Q: A glutamate lies among the leucines of one helix in our target, a possible LuxR-family transcriptional regulator from Synechococcales, or perhaps one domain of it.

The target sequence is: MVSDIPLTPAEQRVSALLLQGLSNRAIAERLVISHRTVECHISRALAKTGCVNRLELALRMLTMPSTPA

The starting design, a 90-residue minibinder, is: SPEERVRQMIELIKRQFRIEYRESGGDIRAAARTVLRAVRHPGRRARETGEDALMLYALESSRLFQRAVSLLERLERRGDPGVAEEFLAL

Computed backbone of the complex, before any changes:
């Protein structure tokens, strides 16, 4: 399904930091990348997941069964 | 527990509201509108991932979440700072 296009490792890392409640600036500092690069990763993740904004993406990450444990 | 997950959802929503408020230069209504879009975007995604179950629980069974949404809807319409304080205190 289109909504199941896998996120790249960079997109996954940024999305996980959204779940931690970090701002784009904090994400950029944490990953040592530009604010624009963070925005690009979020934008691509939004397109792949069908989410309308970063909050929806973070909520989706929270509700996903993260059961590799 | 589903209720603990709902509390996590509310904390994410509150954090994003603060970010949107700051980035908009203090526009309470814009901040509320942005976070409500995430809550009001139902349907297709929920069927695909099971997110529907937690969101449905939150919307239909969690009084805490229902209050959070009610406060956000009031903020979107009027932008009252007092209502914003009440929302952030949840």
């Amino acid at each position: 399904m289109v909504s199941d296009i896998p996120l790249t490792p960079a997109e996954q890392r940024v999305s996980a930091l959204l779940l931690q409640g970090l701002s784009n600036r904090a994400i950029a500092e944490r990953l040592v990348i530009s604010h624009r690069t963070v925005e690009c990763h979020i934008s691509r993740a939004l397109a792949k997941t069908g989410c309308v904004n970063r909050l929806e993406l973070a909520l989706r990450m929270l509700t996903m069964p993260s059961t590799p444990a | 527990s589903p209720e603990e997950r709902v509390r996590q959802m509310i904390e994410l929503i509150k954090r994003q509201f603060r970010i949107e408020y700051r980035e908009s230069g203090g526009d309470i209504r814009a901040a509320a509108r942005t976070v409500l879009r995430a809550v009001r975007h139902p349907g297709r995604r929920a069927r695909e991932t099971g997110e529907d179950a937690l969101m449905l629980y939150a919307l239909e069974s969690s009084r805490l979440f229902q209050r959070a949404v009610s406060l956000l809807e009031r903020l979107e319409r009027r932008g009252d700072p007092g209502v914003a304080e009440e929302f952030l205190a949840l």

Where does this design stand?

A: It has no reliably predicted position on the target. All the structures and effects on binding discussed here are computed, and none is measured. Each variant makes a change to the best design so far, the incumbent, and is compared with it.

Q: What does P42R do, in the binder's second helix?

A: P42R ranks far better and becomes the incumbent. The binder now takes a definite pose, with R42 lying against target E56 and R60 and forming a salt bridge to the glutamate. Proline lacks the backbone NH that a helix uses for hydrogen bonding, so the gain may owe as much to removing it as to adding arginine.

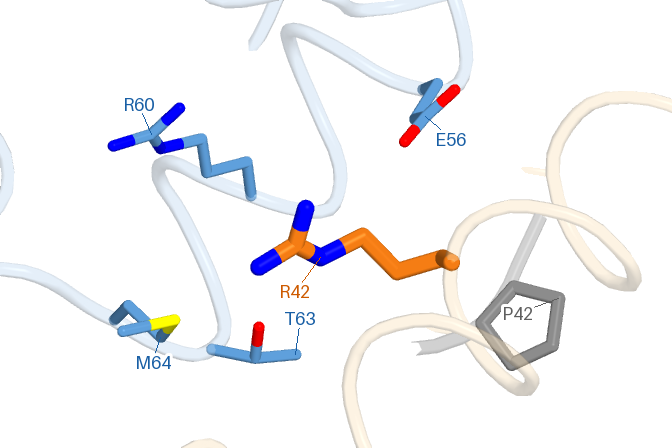
P42R near target E56, R60, T63 and M64, with the old binder laid onto the new pose, the old side chain gray, the new one orange and target residues blue. Dashes in these pictures mark polar contacts in a single prediction; the text counts only contacts that most of the models share.

Q: And R42S, at the same position?

A: With R42S the modelled interaction gets stronger, and serine is carried forward. It still touches target E56, giving up the salt bridge but also removing a positive charge from beside target R60. The bridge is evidently dispensable, which suggests that the earlier gain came mostly from losing proline.

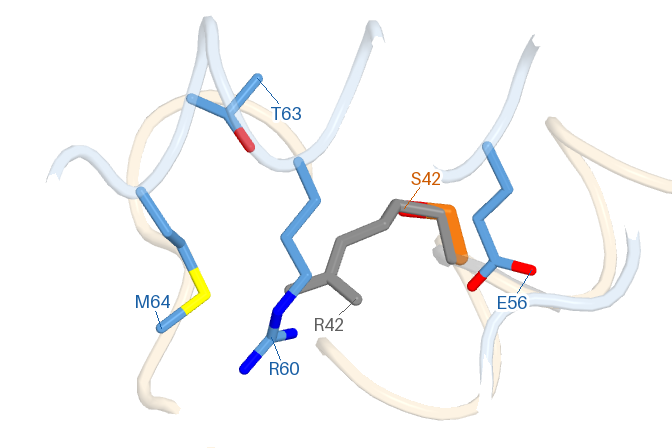
R42S, with target E56, R60, T63 and M64.

Q: What about A38M, one turn earlier on that helix?

A: A38M ranks far worse, so alanine stays. Binder A38 fits against target L55 and E56, whereas with methionine the binder can no longer be placed with confidence. The helices probably approach too closely here to admit a long side chain.

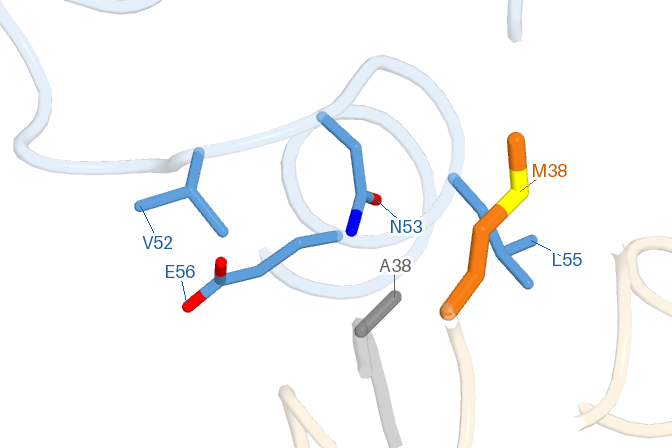
A38M, with target V52, N53, L55 and E56.

Q: How does R15N fare, in the binder's first helix?

A: R15N ranks about the same and is not kept. Binder R15 hydrogen-bonds to the backbone of target Q20 and rests on G21, while asparagine only grazes G21. Binder L12 also shifts from target L59 to L62, and binder R45 loses its bond to the target's G50 backbone. The bond to Q20 seems to contribute little.

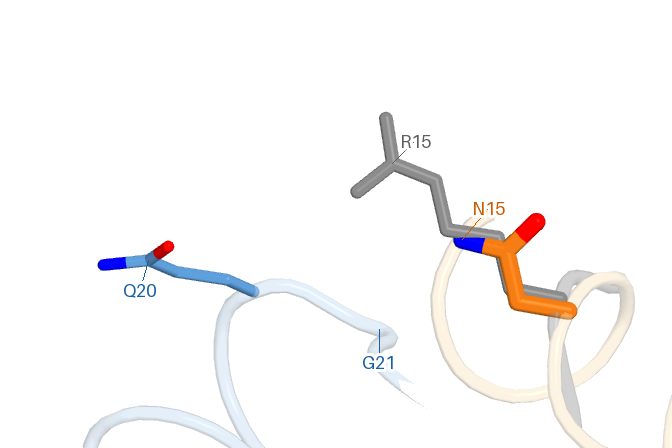
R15N beside target Q20 and G21.

Q: What if the change is R15Y?

A: The predicted effect of R15Y is negative, and arginine remains. Tyrosine stays against target G21 and bonds to its backbone in place of Q20's, but binder I19 loses contact with target S23. Since asparagine is tolerated, the trouble is more likely fitting a rigid ring against this loop than losing the charge.

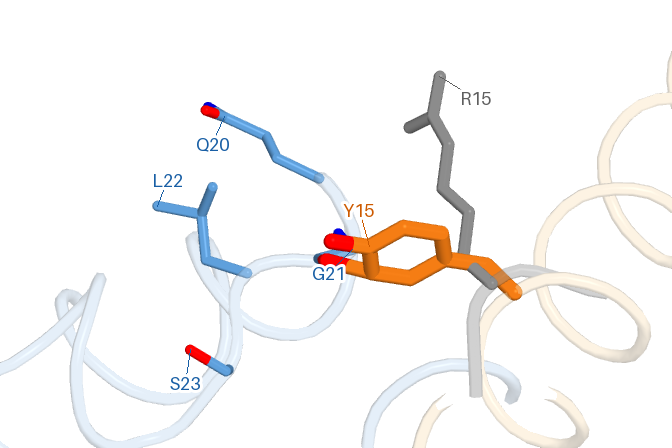
R15Y beside target Q20, G21, L22 and S23.

Q: What happens with D52N, in the loop after the binder's second helix?

A: D52N leaves the ranking essentially unchanged, so the incumbent stands. Aspartate and asparagine both hydrogen-bond to target T63 and lie against M64. They are similar in shape and both can accept a hydrogen bond, so the charge appears unnecessary.

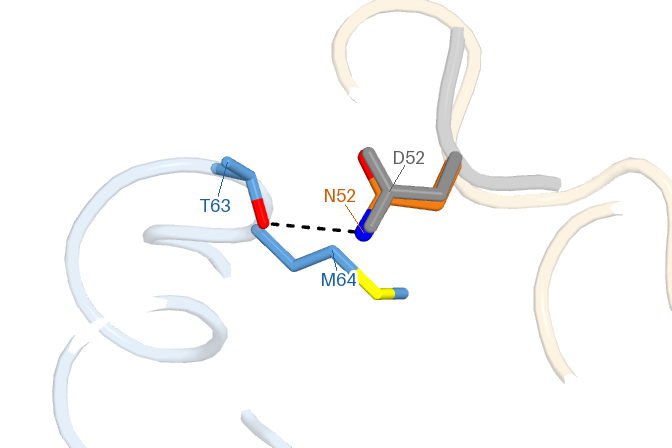
D52N, with target T63 and M64.

Q: And R45K, back on the second helix?

A: The predicted effect of R45K is neutral, and it is not adopted. Binder R45 bonds to the backbone of target T49 and G50, forms a salt bridge with E56 and leans on R60. Lysine keeps only the uncomfortable nearness to R60's positive charge. The contacts don't explain why so much can go at no cost, though exposed polar interactions often gain little over contact with water.

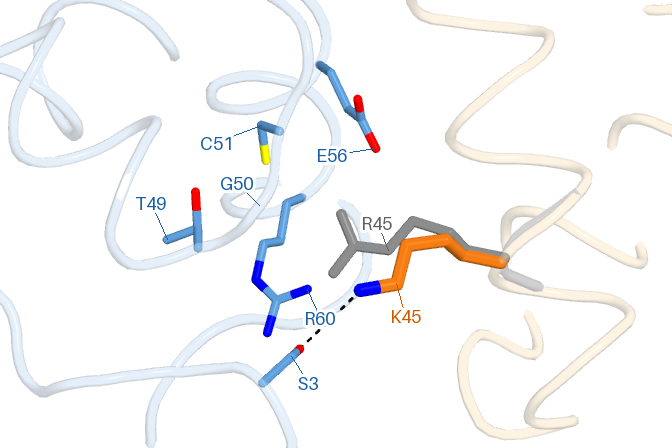
R45K, with target T49, G50, C51, E56 and R60.

Q: What does L12F do, in the first helix?

A: L12F is predicted to destabilize the complex greatly, and leucine stays. Binder L12 nestles among target L19, A58 and L59. Phenylalanine keeps A58 and L59 but trades L19 for L62, and along the helix binder Q8, I13 and Q16 lose their packing against target L62, L55 and R54, respectively. A new backbone hydrogen bond from binder S42 to target E56 does not compensate. The ring may be too large for this hydrophobic hollow, displacing the helix.

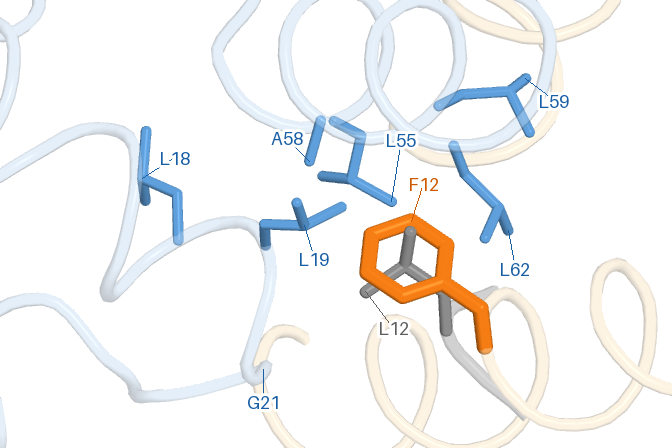
L12F among target L18, L19, L55, A58, L59 and L62.

Q: How about V35F, in the second helix?

A: V35F ranks worse and is dropped. Either side chain meets target L55, but the neighbours rearrange: binder I13 moves from target L55 to L59, and binder Q16 stops packing against target R54 while gaining a bond to the target's L18 backbone. Extra bulk here seems to disturb how the first helix sits.

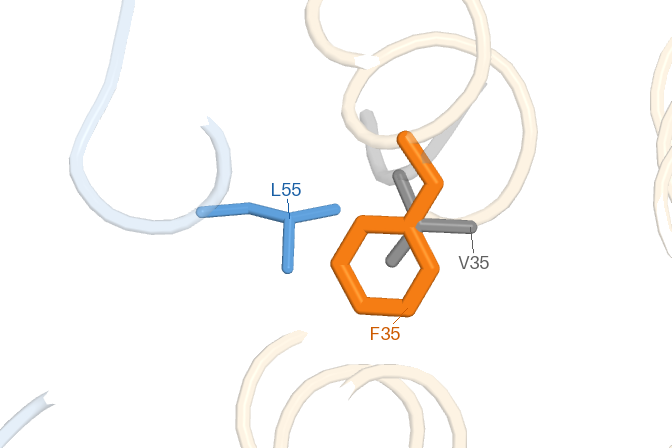
V35F beside target L55.

Q: What comes of Q16Y, in the first helix?

A: Q16Y is predicted to stabilize the complex, and this variant becomes the incumbent. Glutamine hydrogen-bonds to target R54 and touches R54 and L55. Tyrosine gives up that bond, keeps the packing, extends it to target L18 and G21, and bonds to the backbone of L18 and L22. Binder E20 and E23 also gain salt bridges to target R54. The ring plausibly covers more nonpolar surface while its hydroxyl reaches the backbone, though the new bridges may share in the benefit.

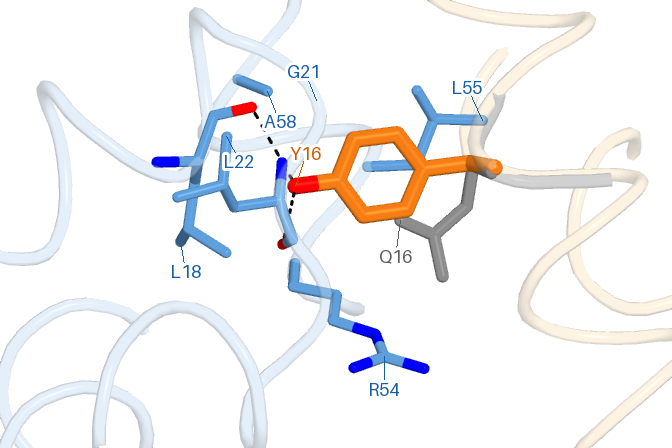
Q16Y among target L18, G21, L22, R54, L55 and A58.

Q: With that tyrosine in place, what does L12I do?

A: The modelled interaction gets weaker with L12I, so leucine is retained. Isoleucine keeps target L19 and picks up L62, but leaves A58 and L59. Binder Q8 and I19 come away from target L62 and S23, and binder Y16 loses its bond to target L22. Taken with phenylalanine, this suggests that shape matters here, since isoleucine matches leucine in size but branches closer to the backbone.

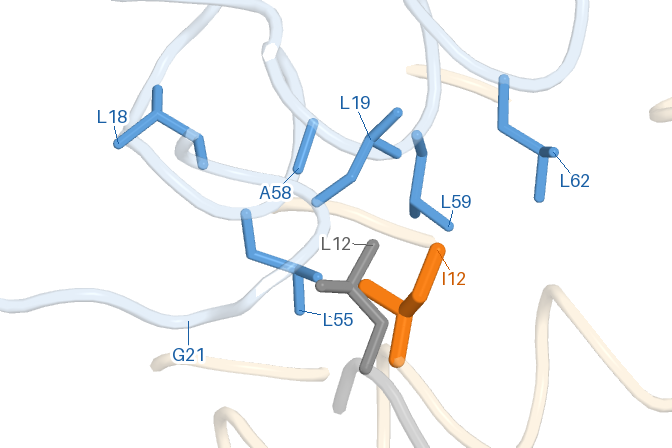
L12I among target L18, L19, L55, A58, L59 and L62.

Q: And H41R, in the second helix?

A: H41R ranks roughly level with the incumbent, which stays. Both residues lie against target V52 and E56. Arginine replaces histidine's hydrogen bond to E56 with a salt bridge and bonds to the target's G50 backbone, while binder L12 gains contact with target L55. However, binder Q8 and S42 part from target L62 and E56, and binder Y16 loses its bond to target L22. The gains and losses may cancel.

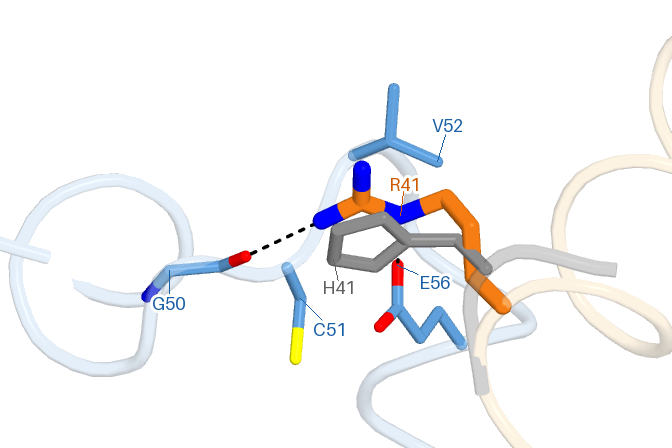
H41R, with target G50, C51, V52 and E56.

Q: What is the result of A38G?

A: A38G makes no appreciable difference to the modelled interaction, and alanine is kept. Glycine gives up alanine's snug contact with target L55 and E56 and merely brushes V52, N53 and E56, while binder M9 gains contact with target L59. Set beside methionine, this implies that being small matters more here than the packing of a methyl group.

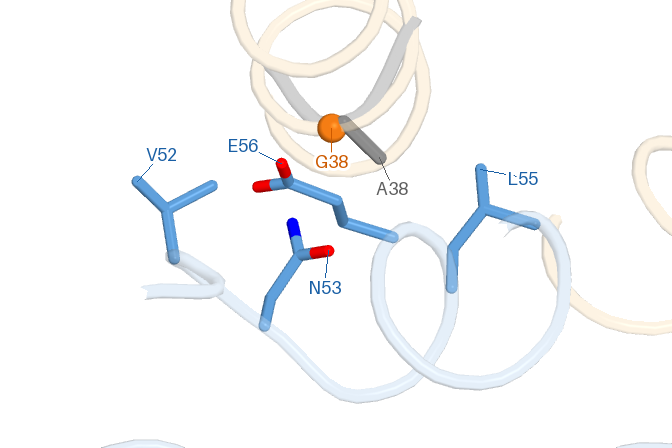
A38G, with target V52, N53, L55 and E56.

Q: How does Q8W fare, early in the first helix?

A: Q8W is predicted neither to stabilize nor to destabilize the complex noticeably, so it is set aside. Tryptophan rests on target L62 as glutamine does, and binder M9 again picks up target L59. This position probably lies at the rim, where a large ring has room but adds little.

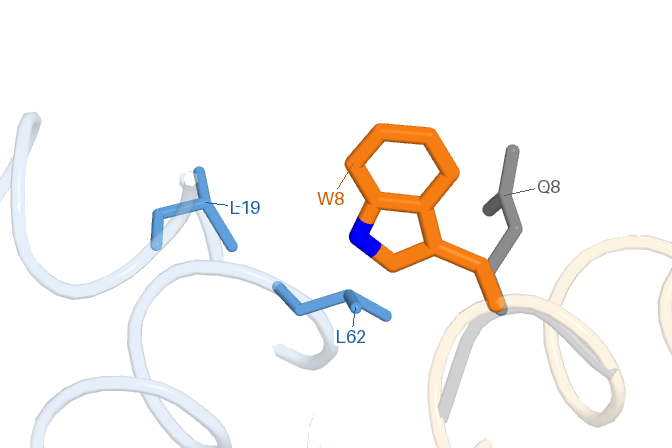
Q8W near target L19 and L62.

Q: What about E85R, in the binder's fifth helix?

A: E85R ranks much the same and is not carried forward. Neither residue makes lasting contact with the target, which is presumably why reversing the charge matters so little. Binder R45 loses its bond to the backbone of target G50, with no evident penalty.

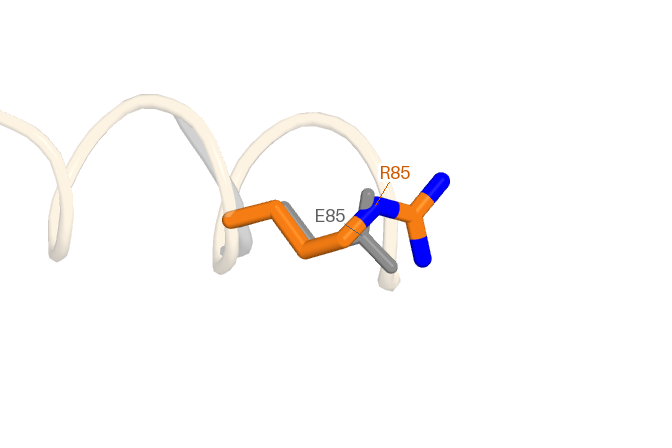
E85R, with no target residue close enough to be drawn.

Q: And E51L, in the loop after the second helix?

A: For E51L the predicted effect is negligible, and the incumbent holds. Glutamate and leucine alike only skim target M64, so the added hydrophobic surface appears to find little to cover. The bond from binder R45 to target G50 disappears here too.

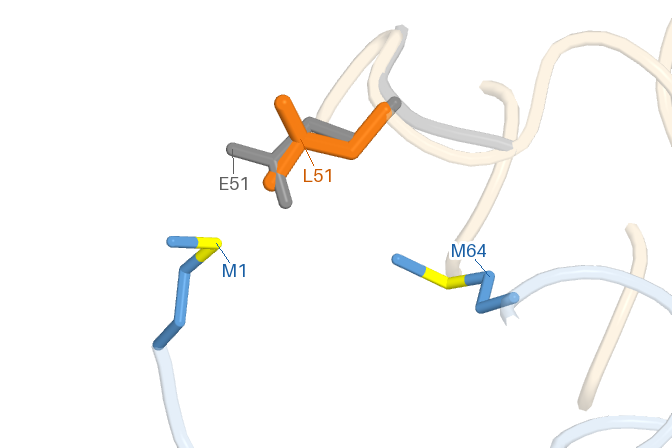
E51L, with target M1 and M64.

Q: What does V35Y do?

A: V35Y makes the modelled interaction much weaker, so valine stays. Tyrosine still touches target L55, but binder D52 leaves target T63 and M64 for a salt bridge with R60, and binder R5 and M9 gain packing against target L62 and L59. Such distant shifts suggest that the binder tilts to accommodate the ring. Both aromatics tried here rank below valine, and the difficulty of burying a hydroxyl might account for tyrosine's larger penalty.

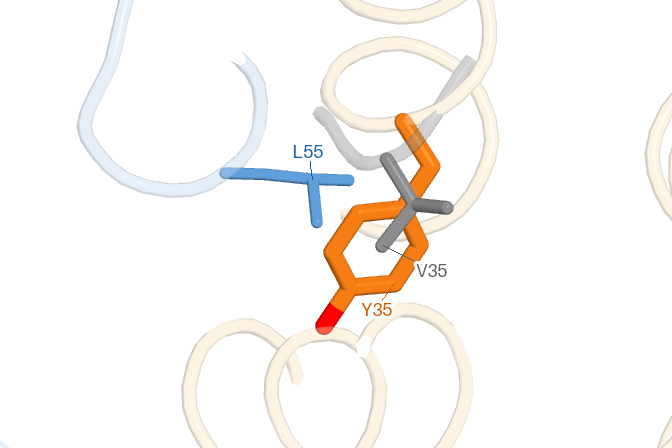
V35Y beside target L55.

Q: How does Q8L compare?

A: Q8L ranks on a par with the incumbent, and glutamine remains. Leucine meets target L62, just as glutamine and tryptophan do, so a more hydrophobic side chain seems to bring no advantage here.

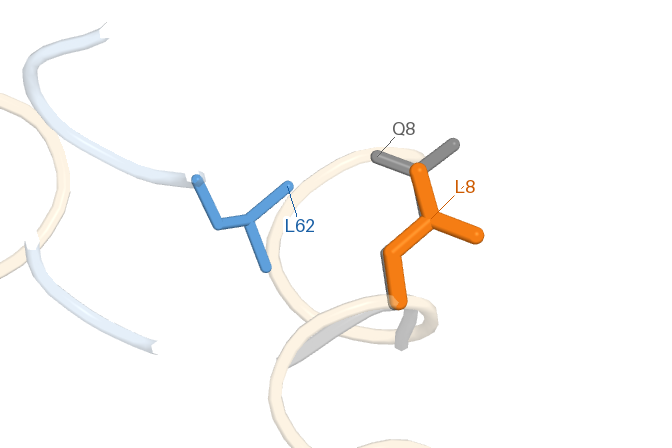
Q8L beside target L62.

Q: Which design comes out best overall?

A: The one carrying P42S, reached by way of arginine, and Q16Y. It ranks far better than the start, and its interface is predicted with confidence.

Its sequence is: SPEERVRQMIELIKRYFRIEYRESGGDIRAAARTVLRAVRHSGRRARETGEDALMLYALESSRLFQRAVSLLERLERRGDPGVAEEFLAL

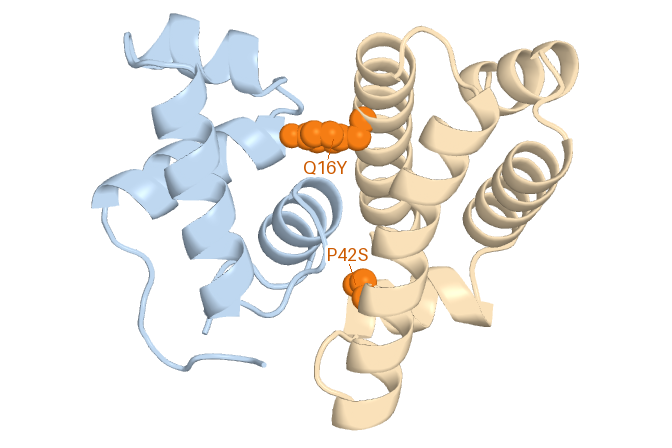
The whole final complex, with the target pale blue, the binder pale orange and the side chains that differ from the start as orange spheres.

Q: So what does this target want from a binder?

A: The predictions favor a pair of helices fitted closely around target L55 and the neighbouring hydrophobic surface of L19, A58, L59 and L62. On the binder's first helix, they favor leucine at 12 over either phenylalanine or isoleucine, with I13 packing alongside. At 16 they favor tyrosine, which combines packing with hydrogen bonds to the target backbone, while binder E20 and E23 pair with target R54.

On the second helix, they favor compact side chains facing target L55 and E56: valine at 35, alanine or glycine at 38, and serine at 42. Binder positions 8, 41, 45 and 52 also touch the target but tolerate the replacements tried, and a new salt bridge is no guarantee of a better rank. The things to avoid, by these predictions, are proline at 42, a long side chain at 38, and aromatic rings at 12, 15 or 35.